The target is dihydrofolate reductase from a Clostridiales bacterium, the enzyme that reduces dihydrofolate to tetrahydrofolate. The site is a largely hydrophobic cleft, lined by strands, helices and loops, with charged side chains around its rim.

Target sequence: MQQTEVHNMKAIAVIDQNRAIGSAGELLCRLPGDLVHFKKTTLGKTVIMGRKTLDSLPGGKPLPGRNTIVLSRKARLGRFYDDGSFSGFFLSSPEEVLAYIKNEIHGEEVFIAGGEQIYRLFLDQCDELILTELIHAFPDADSYFPEFRDQFILAEEGPLQEENGYRYRINRYRRS

Starting design, a 64-residue minibinder: MKSEEEEKLLEILEELIELIEKTKDKEERRILIEIFKELAAYAYDRYGSDEVEDFFMVFFPYAQ

Predicted starting complex, target first:
């Protein structure tokens, strides 16, 4: 096995006590402070997401202030967005995404922003997980963050926060 | 300095968020969220301001 360039891929997610991330295509709960955290963490960086996640954004446009890679087997490949400073690209396979990161990003941070299938495809490539962990269990959830505790060790436990009646911590995990 | 039109549009977006959060009917809520998204996209295309960018995140299910 060749030890090549640095893994600087990170997953960012909100999970409940059972690793739930969503229900029927909707957020489990709205946490405004977590959205601020997401913005601060990803601004100026590259974000990888699935087509369904892109389609949920206003006008089907990428998040402002980020380069965006959208993994889709059915979309027309290539650049679909360019505002002069940031671009959005469709790529068709995990292998294409990883090659792009290696050749074009040069060790800069890359964030996996979901959904479930995207997390599963890239978890093995992540060197860090940034998880907003809800102290709650949603019984009707139908999508989940992959099992990770056998591969990652808690590196930083965030302070307890509360919004909209939900308590949570933003925790960082590193690959063990 | 923001124009009066941009400021009014931002206020409408904020009020729409509040309305969406109070709406319990799933179909009405879905419709209102789509209206919100269209208005946010319009505002961004028209003004491109930092304040408008924040509205892109409000209903973003980034972990989905």
């Amino acid at each position: 096995m060749q030890q090549t360039e640095v893994h600087n891929m990170k997953a960012i997610a909100v999970i409940d006590q059972n690793r739930a991330i969503g229900s029927a295509g909707e957020l489990l709960c709205r946490l405004p402070g977590d959205l601020v955290h997401f913005k601060k963490t990803t601004l100026g960086k590259t974000v990888i997401m699935g087509r369904k996640t892109l389609d949920s954004l206003p006008g089907g446009k990428p998040l402002p202030g980020r380069n965006t890679i959208v993994l889709s087997r059915k979309a027309r490949l290539g650049r679909f967005y360019d505002d002069g400073s940031f671009s959005g690209f469709f790529l068709s396979s995990p292998e294409e995404v990883l090659a792009y990161i290696k050749n074009e990003i040069h060790g800069e941070e890359v964030f996996i922003a979901g959904g479930e299938q995207i997390y599963r495809l890239f978890l093995d490539q992540c060197d860090e997980l940034i998880l907003t962990e809800l102290i709650h269990a949603f019984p009707d959830a139908d999508s989940y963050f992959p099992e990770f505790r056998d591969q990652f060790i808690l590196a930083e436990e965030g302070p307890l926060q509360e919004e909209n009646g939900y308590r949570y911590r933003i925790n960082r995990y590193r690959r063990s | 300095m923001k124009s009066e039109e941009e400021e009014k549009l931002l206020e409408i977006l904020e009020e729409l968020i509040e309305l969406i959060e109070k709406t319990k009917d799933k179909e009405e809520r879905r419709i209102l969220i789509e209206i919100f998204k269209e208005l946010a996209a319009y505002a961004y295309d028209r003004y491109g301001s930092d304040e408008v960018e924040d509205f892109f995140m409000v209903f973003f299910p980034y972990a989905q």

Every structure and binding outcome here comes from computation, with no experimental measurement behind it.

The binder has three helices. Helix 3 and the tail enter the cleft, where binder M57, F60 and Y62 meet target F38. Helix 2 lies against target P58 and P64, while E21 on helix 1 pairs with target R30. Each mutant is made from the current lead, initially this design, and all substitutions are in the binder.

The binder's last residue, Q64, touches target G25 and makes backbone hydrogen bonds with target G115 and E116. What does Q64N do?

Result: It ranks about the same and is not kept. The shorter amide only grazes target K52, G115, E116 and S143, suggesting that the original contacts contribute little in this pose.

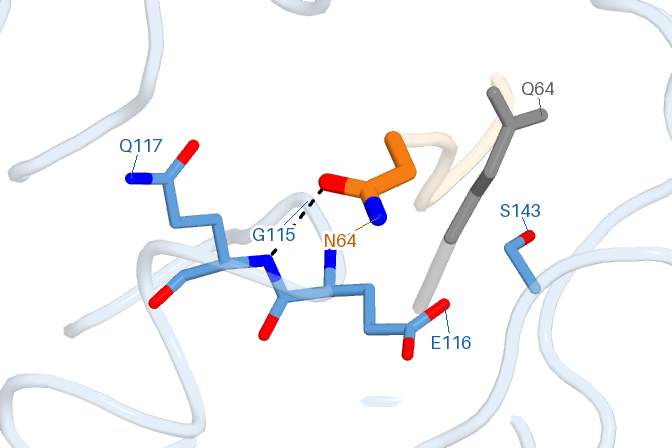
Q64N near target G115, E116 and S143, with the old binder overlaid on the new pose (old side chain gray, new orange, target residues blue). Throughout, dashed lines are the polar contacts of just the one model drawn; some don't hold up in repeat predictions, and the text doesn't count them.

On helix 2, K37 hydrogen-bonds to the backbone of target S56 and rests against target P58. How does K37R fare?

Result: Predicted binding is essentially unchanged, so lysine stays. Arginine keeps both contacts and also leans on target S56. Either long, positive hydrogen-bond donor seems able to serve here.

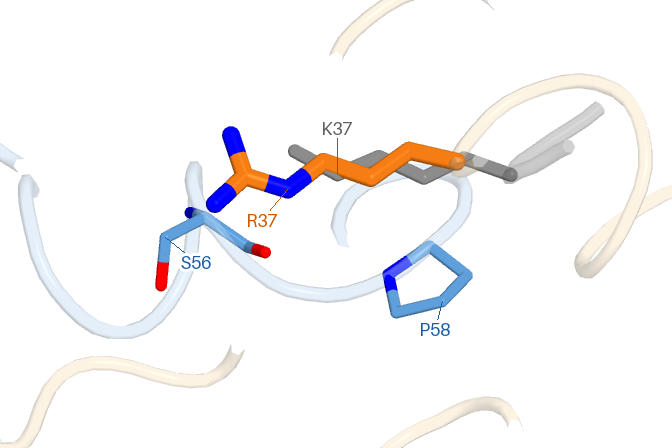
K37R beside target S56 and P58.

Binder K37 bonds to target S56, while F59 on helix 3 only brushes target R30. What follows from K37E with F59L?

Result: The mutant ranks far worse and is dropped. It has no reliable modelled placement. Glutamate cannot donate lysine's hydrogen bond, a plausible cause, though the two substitutions are not separated.

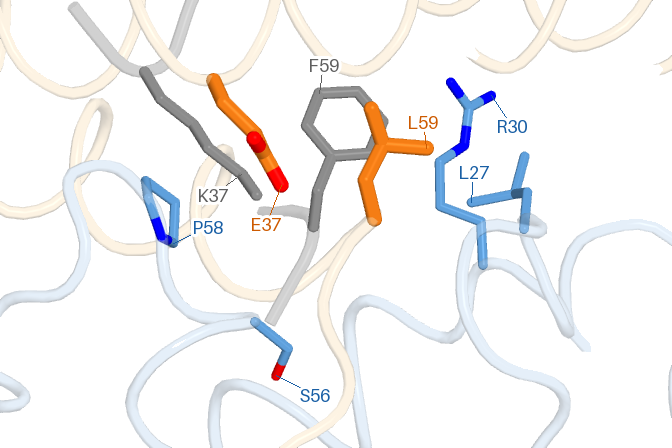
K37E and F59L with target L27, R30, S56 and P58.

F56 on helix 3 lies against target P58, K61 and P64. Does adding a hydroxyl through F56Y matter?

Result: The ranking is about level, and the current lead stands. Tyrosine hydrogen-bonds to the backbone of target P58, K61 and P62. Binder E53 gains contacts with target K39 and R66, while binder A40 leaves target P58. The new bonds may only repay the cost of displacing water.

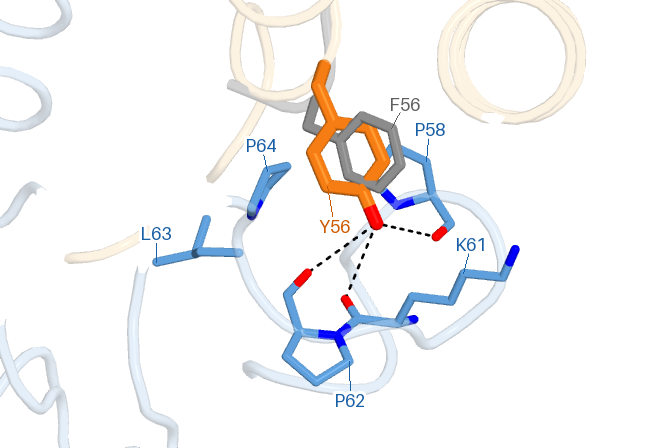
F56Y among target P58, K61, P62 and P64.

Binder K37 and F56 both touch target P58, from different helices. What happens when K37E is paired with F56I?

Result: This is a far poorer predicted binder and is set aside. Again no dependable pose emerges. Suspicion falls on the shared charge reversal, although losing the aromatic ring could also contribute.

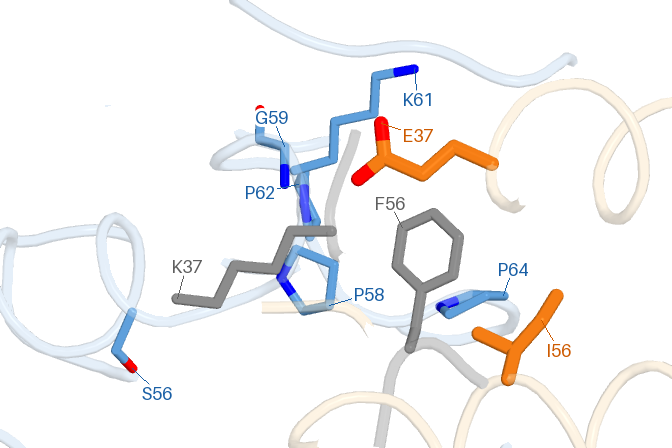
K37E and F56I near target S56, P58, K61 and P64.

In the binder's tail, A63 sits against target A13 and I21. What is the effect of A63S?

Result: It is predicted to strengthen binding greatly and becomes the current lead. Serine keeps both contacts and adds a hydrogen bond to the backbone of target V14. Binder Y62 gains a backbone bond with target G114, and binder Q64 gains target G22 and S23 while losing its bond to target E116. The small hydroxyl probably satisfies a polar group in the cleft without crowding it.

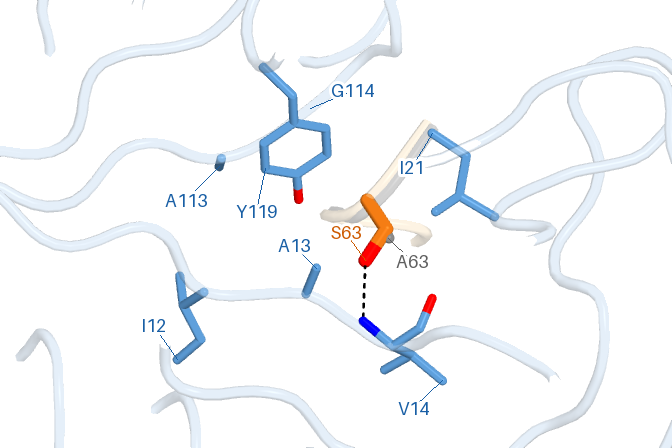
A63S beside target A13, V14, I21 and G114.

Binder S63 now bonds to target V14, and binder Q64 contacts the target loop from I21 to E26, plus target T53. How do S63F and Q64R fare together?

Result: They rank far worse, and neither is kept. The pose shifts, with F63 moving to target I21 and S56 and R64 to target T53, G115 and S143. The bond to target V14 is gone. Phenylalanine may be too bulky for serine's niche, but arginine could share the blame.

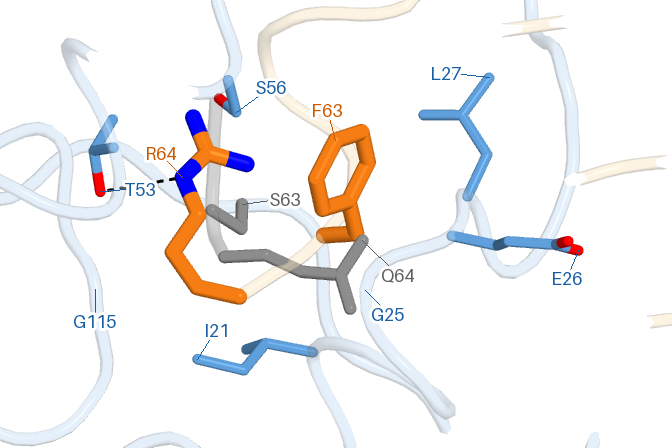
S63F and Q64R with target I21, T53, S56 and G115.

D45 on helix 2 forms a salt bridge with target K61. What does D45T change?

Result: It is predicted to weaken binding, so aspartate stays. Neutral threonine hardly reaches the lysine. Binder E53 gains a bridge to target R66 and binder S63 touches target Y119, but these apparently cannot replace the lost charge pair.

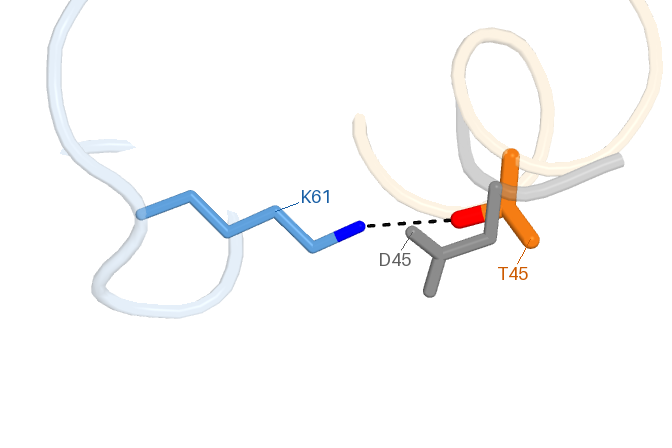
D45T next to target K61.

Y62, ending helix 3, contacts target I12, A13, V14, L35 and F38 and hydrogen-bonds to target D34 and G114. How does Y62W compare?

Result: The mutant ranks worse and is discarded. Tryptophan retains only target L35 and F38, and binder S63 loses its bond to target V14. The larger ring, lacking a hydroxyl, seems to fit poorly and disturb its neighbor.

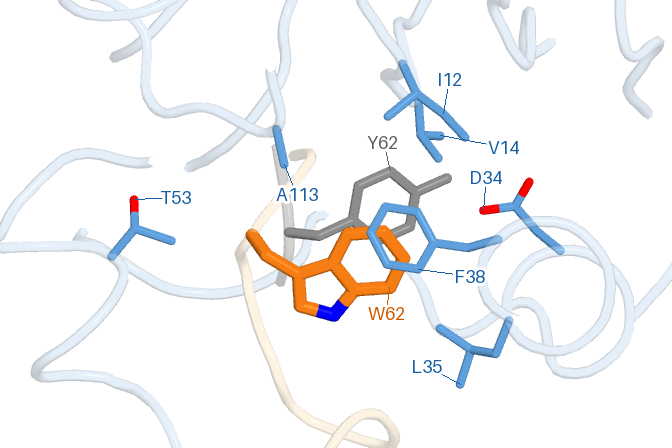
Y62W among target V14, D34, L35 and F38.

Binder F56 covers target P58, K61 and P64, while binder Q64 lies along target I21, G22, G25 and E26. What comes of F56H with Q64R?

Result: Predicted binding is much weaker, and the current lead is retained. H56 keeps the two target prolines but loses K61. R64 contacts target G25, E26, G115 and E116, giving up I21, G22, S23 and T53. Both mutants containing Q64R fare badly, yet neither isolates it.

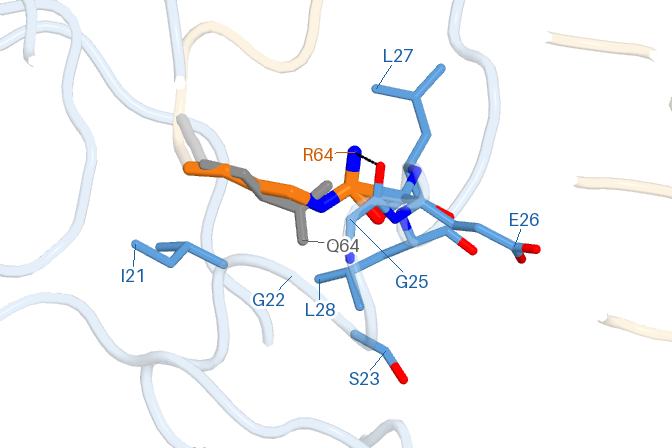
Q64R along target I21, G22, S23, G25 and E26.

Binder S63 nestles against target A13 and I21 and bonds to the backbone of target V14. What about S63D?

Result: It gives a far poorer predicted binder, so serine remains. Aspartate touches target I21 and G22, loses the hydrogen bond and sits near the like charge of target D142. Repulsion and the cost of burying a carboxylate are likely reasons. Binder P61 and Y62 also lose packing.

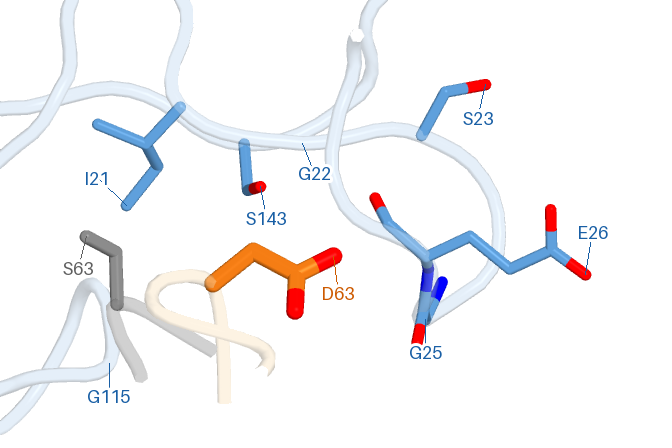
S63D near target I21, G22 and S143, with the old binder overlaid on the new pose.

E21 on helix 1 pairs with target R30, and binder S63 bonds to target V14. Where do E21D and S63A leave the design?

Result: It ranks worse, and both are rejected. D21 keeps the salt bridge, whereas A63 touches target A13 and V14 without the hydrogen bond. Binder Y62 and Q64 lose bonds too. Given the earlier A63S result, removing the hydroxyl is the likelier cause.

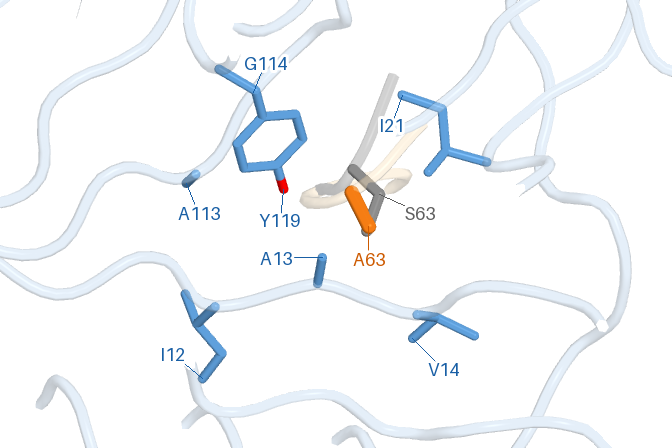
S63A beside target A13, V14, I21 and G114.

Binder K37 offers a hydrogen bond to target S56 and packing to target P58. What happens with K37I alone?

Result: It is predicted to weaken binding sharply and is not adopted. The binder can no longer be placed with confidence. Since arginine is tolerated and isoleucine is not, this position probably needs reach and a positive donor group.

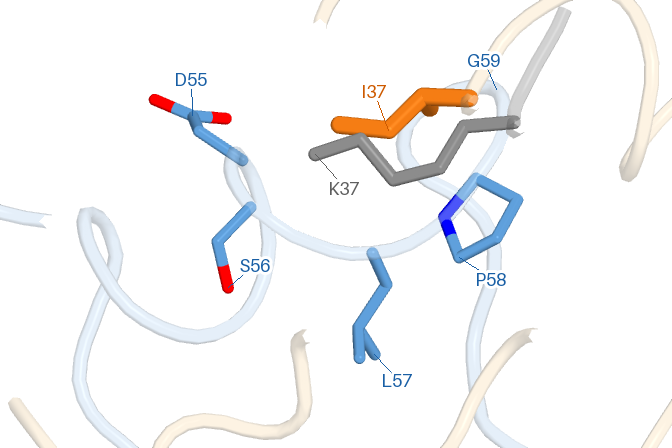
K37I near target S56, L57 and P58.

On helix 3, F56 meets target P58, K61 and P64, and binder P61 touches target L27 and S56. What do F56H and P61R do together?

Result: The mutant ranks better and becomes the current lead, carrying both substitutions. The pose shifts. Binder R61 reaches target V14, L35 and F38, forms a salt bridge with target D34 and hydrogen-bonds to target T132. Binder H56 touches target L57 and P58 and bonds to the backbone of target K61.

Elsewhere, binder Y62 leaves target I12 and A13, binder E14 and I17 engage target R30, and binder R29 pairs with target E26. Matching the cleft's acid with arginine is an attractive explanation, but neither substitution is tested alone.

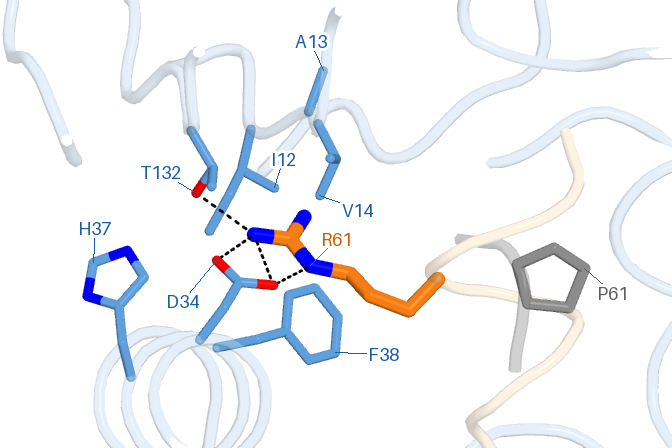
P61R among target V14, D34, F38 and T132.

In this new pose, V58 on helix 3 rests against target R30. How does V58A fare?

Result: It is a poorer predicted binder, so valine stays. Alanine loses that contact and only skims target L27 and L35. Although binder I33 gains target E26, valine's branched side chain probably fills space that a methyl group cannot.

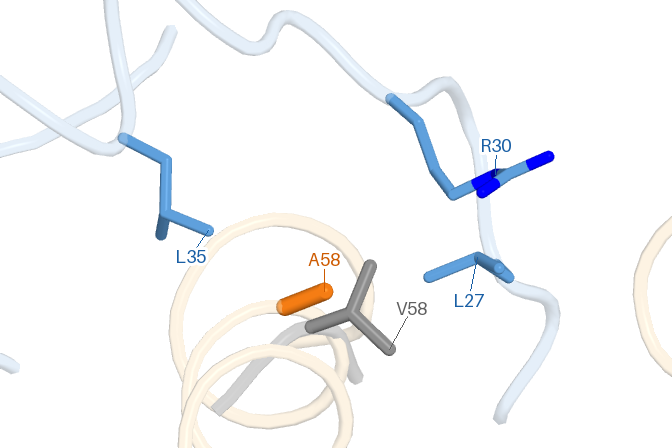
V58A with target L27, R30 and L35.

I17 on helix 1 lies against target L27 and R30. What does I17F bring?

Result: It ranks far worse and is dropped. Phenylalanine touches the same residues, but binder E21 loses its bridge to target R30, and binder H56 and M57 lose some packing. The ring may wedge the surfaces apart.

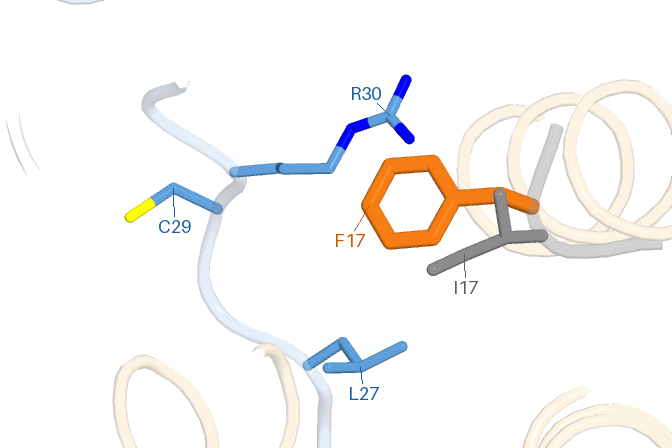
I17F beside target L27, C29 and R30.

Binder Y62 now contacts target V14, C29 and R30, with hydrogen bonds to target D34 and the backbone of target L28, L31 and L35. What is the effect of Y62H?

Result: It is predicted to weaken binding greatly, and tyrosine is retained. Histidine keeps the bonds to target L28 and D34 but loses those to L31 and L35, while binder R61 loses target V14 and T132. With tryptophan also poorer in the earlier pose, tyrosine's particular length and hydroxyl appear to matter.

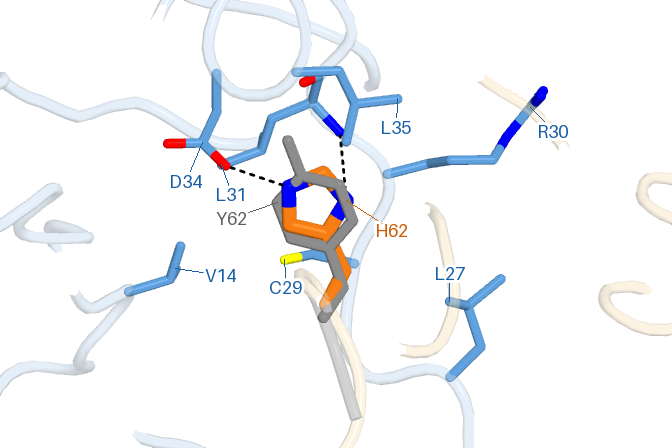
Y62H among target V14, C29, L31, D34 and L35.

E14 on helix 1 forms a salt bridge with target R30. Does E14D make a difference?

Result: The mutant ranks worse and is not kept. The bridge survives, so the local contacts do not explain the outcome. Binder Y44 loses target K61 and binder Q64 loses its bond to target T53, perhaps because the shorter acid tugs the binder out of position.

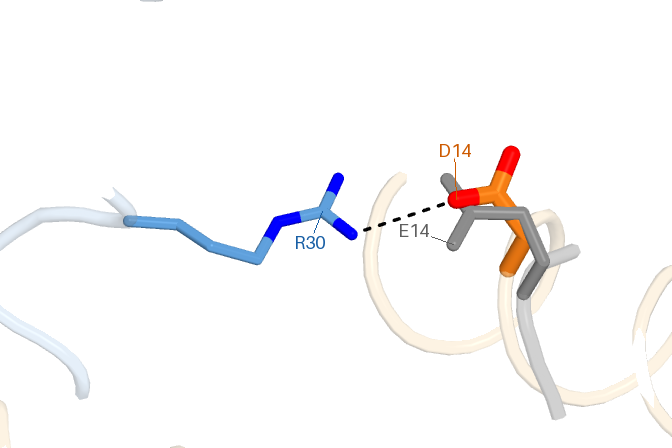
E14D next to target R30.

The best design overall carries F56H, P61R and A63S. It ranks far better than the start, and its interface is predicted with confidence.

Final sequence: MKSEEEEKLLEILEELIELIEKTKDKEERRILIEIFKELAAYAYDRYGSDEVEDFHMVFFRYSQ

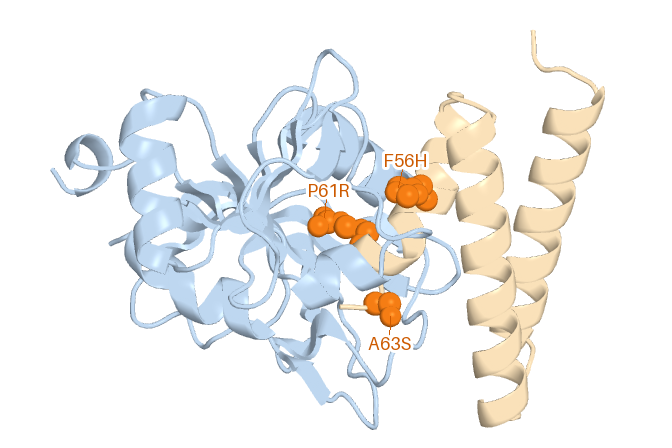
The final complex, with the target pale blue, the binder pale orange and side chains that differ from the start as orange spheres.

In the cleft, the predictions favor hydrophobic packing combined with well-placed polar groups. Binder M57 and F60, never varied, cover target F38 and L63. Arginine at binder position 61, introduced together with histidine at 56, pairs with target D34, and tyrosine at 62 bonds to the same acid and nearby backbone. Binder position 63 favors small, neutral serine, although that preference comes from the earlier pose. In the final one, it bonds to the backbone of target G25 and E26.

Around the rim, the predictions favor lysine or arginine at binder position 37 for the backbone of target S56, and an acid at 45 for target K61. Target R30 is best served by binder glutamates at 14 and 21, with medium-sized aliphatic side chains at 17 and 58. The binder changes to avoid are isoleucine and probably glutamate at 37, an acid and probably bulk at 63, tryptophan or histidine at 62, phenylalanine at 17, loss of charge at 45, and shorter side chains at 14 or 58.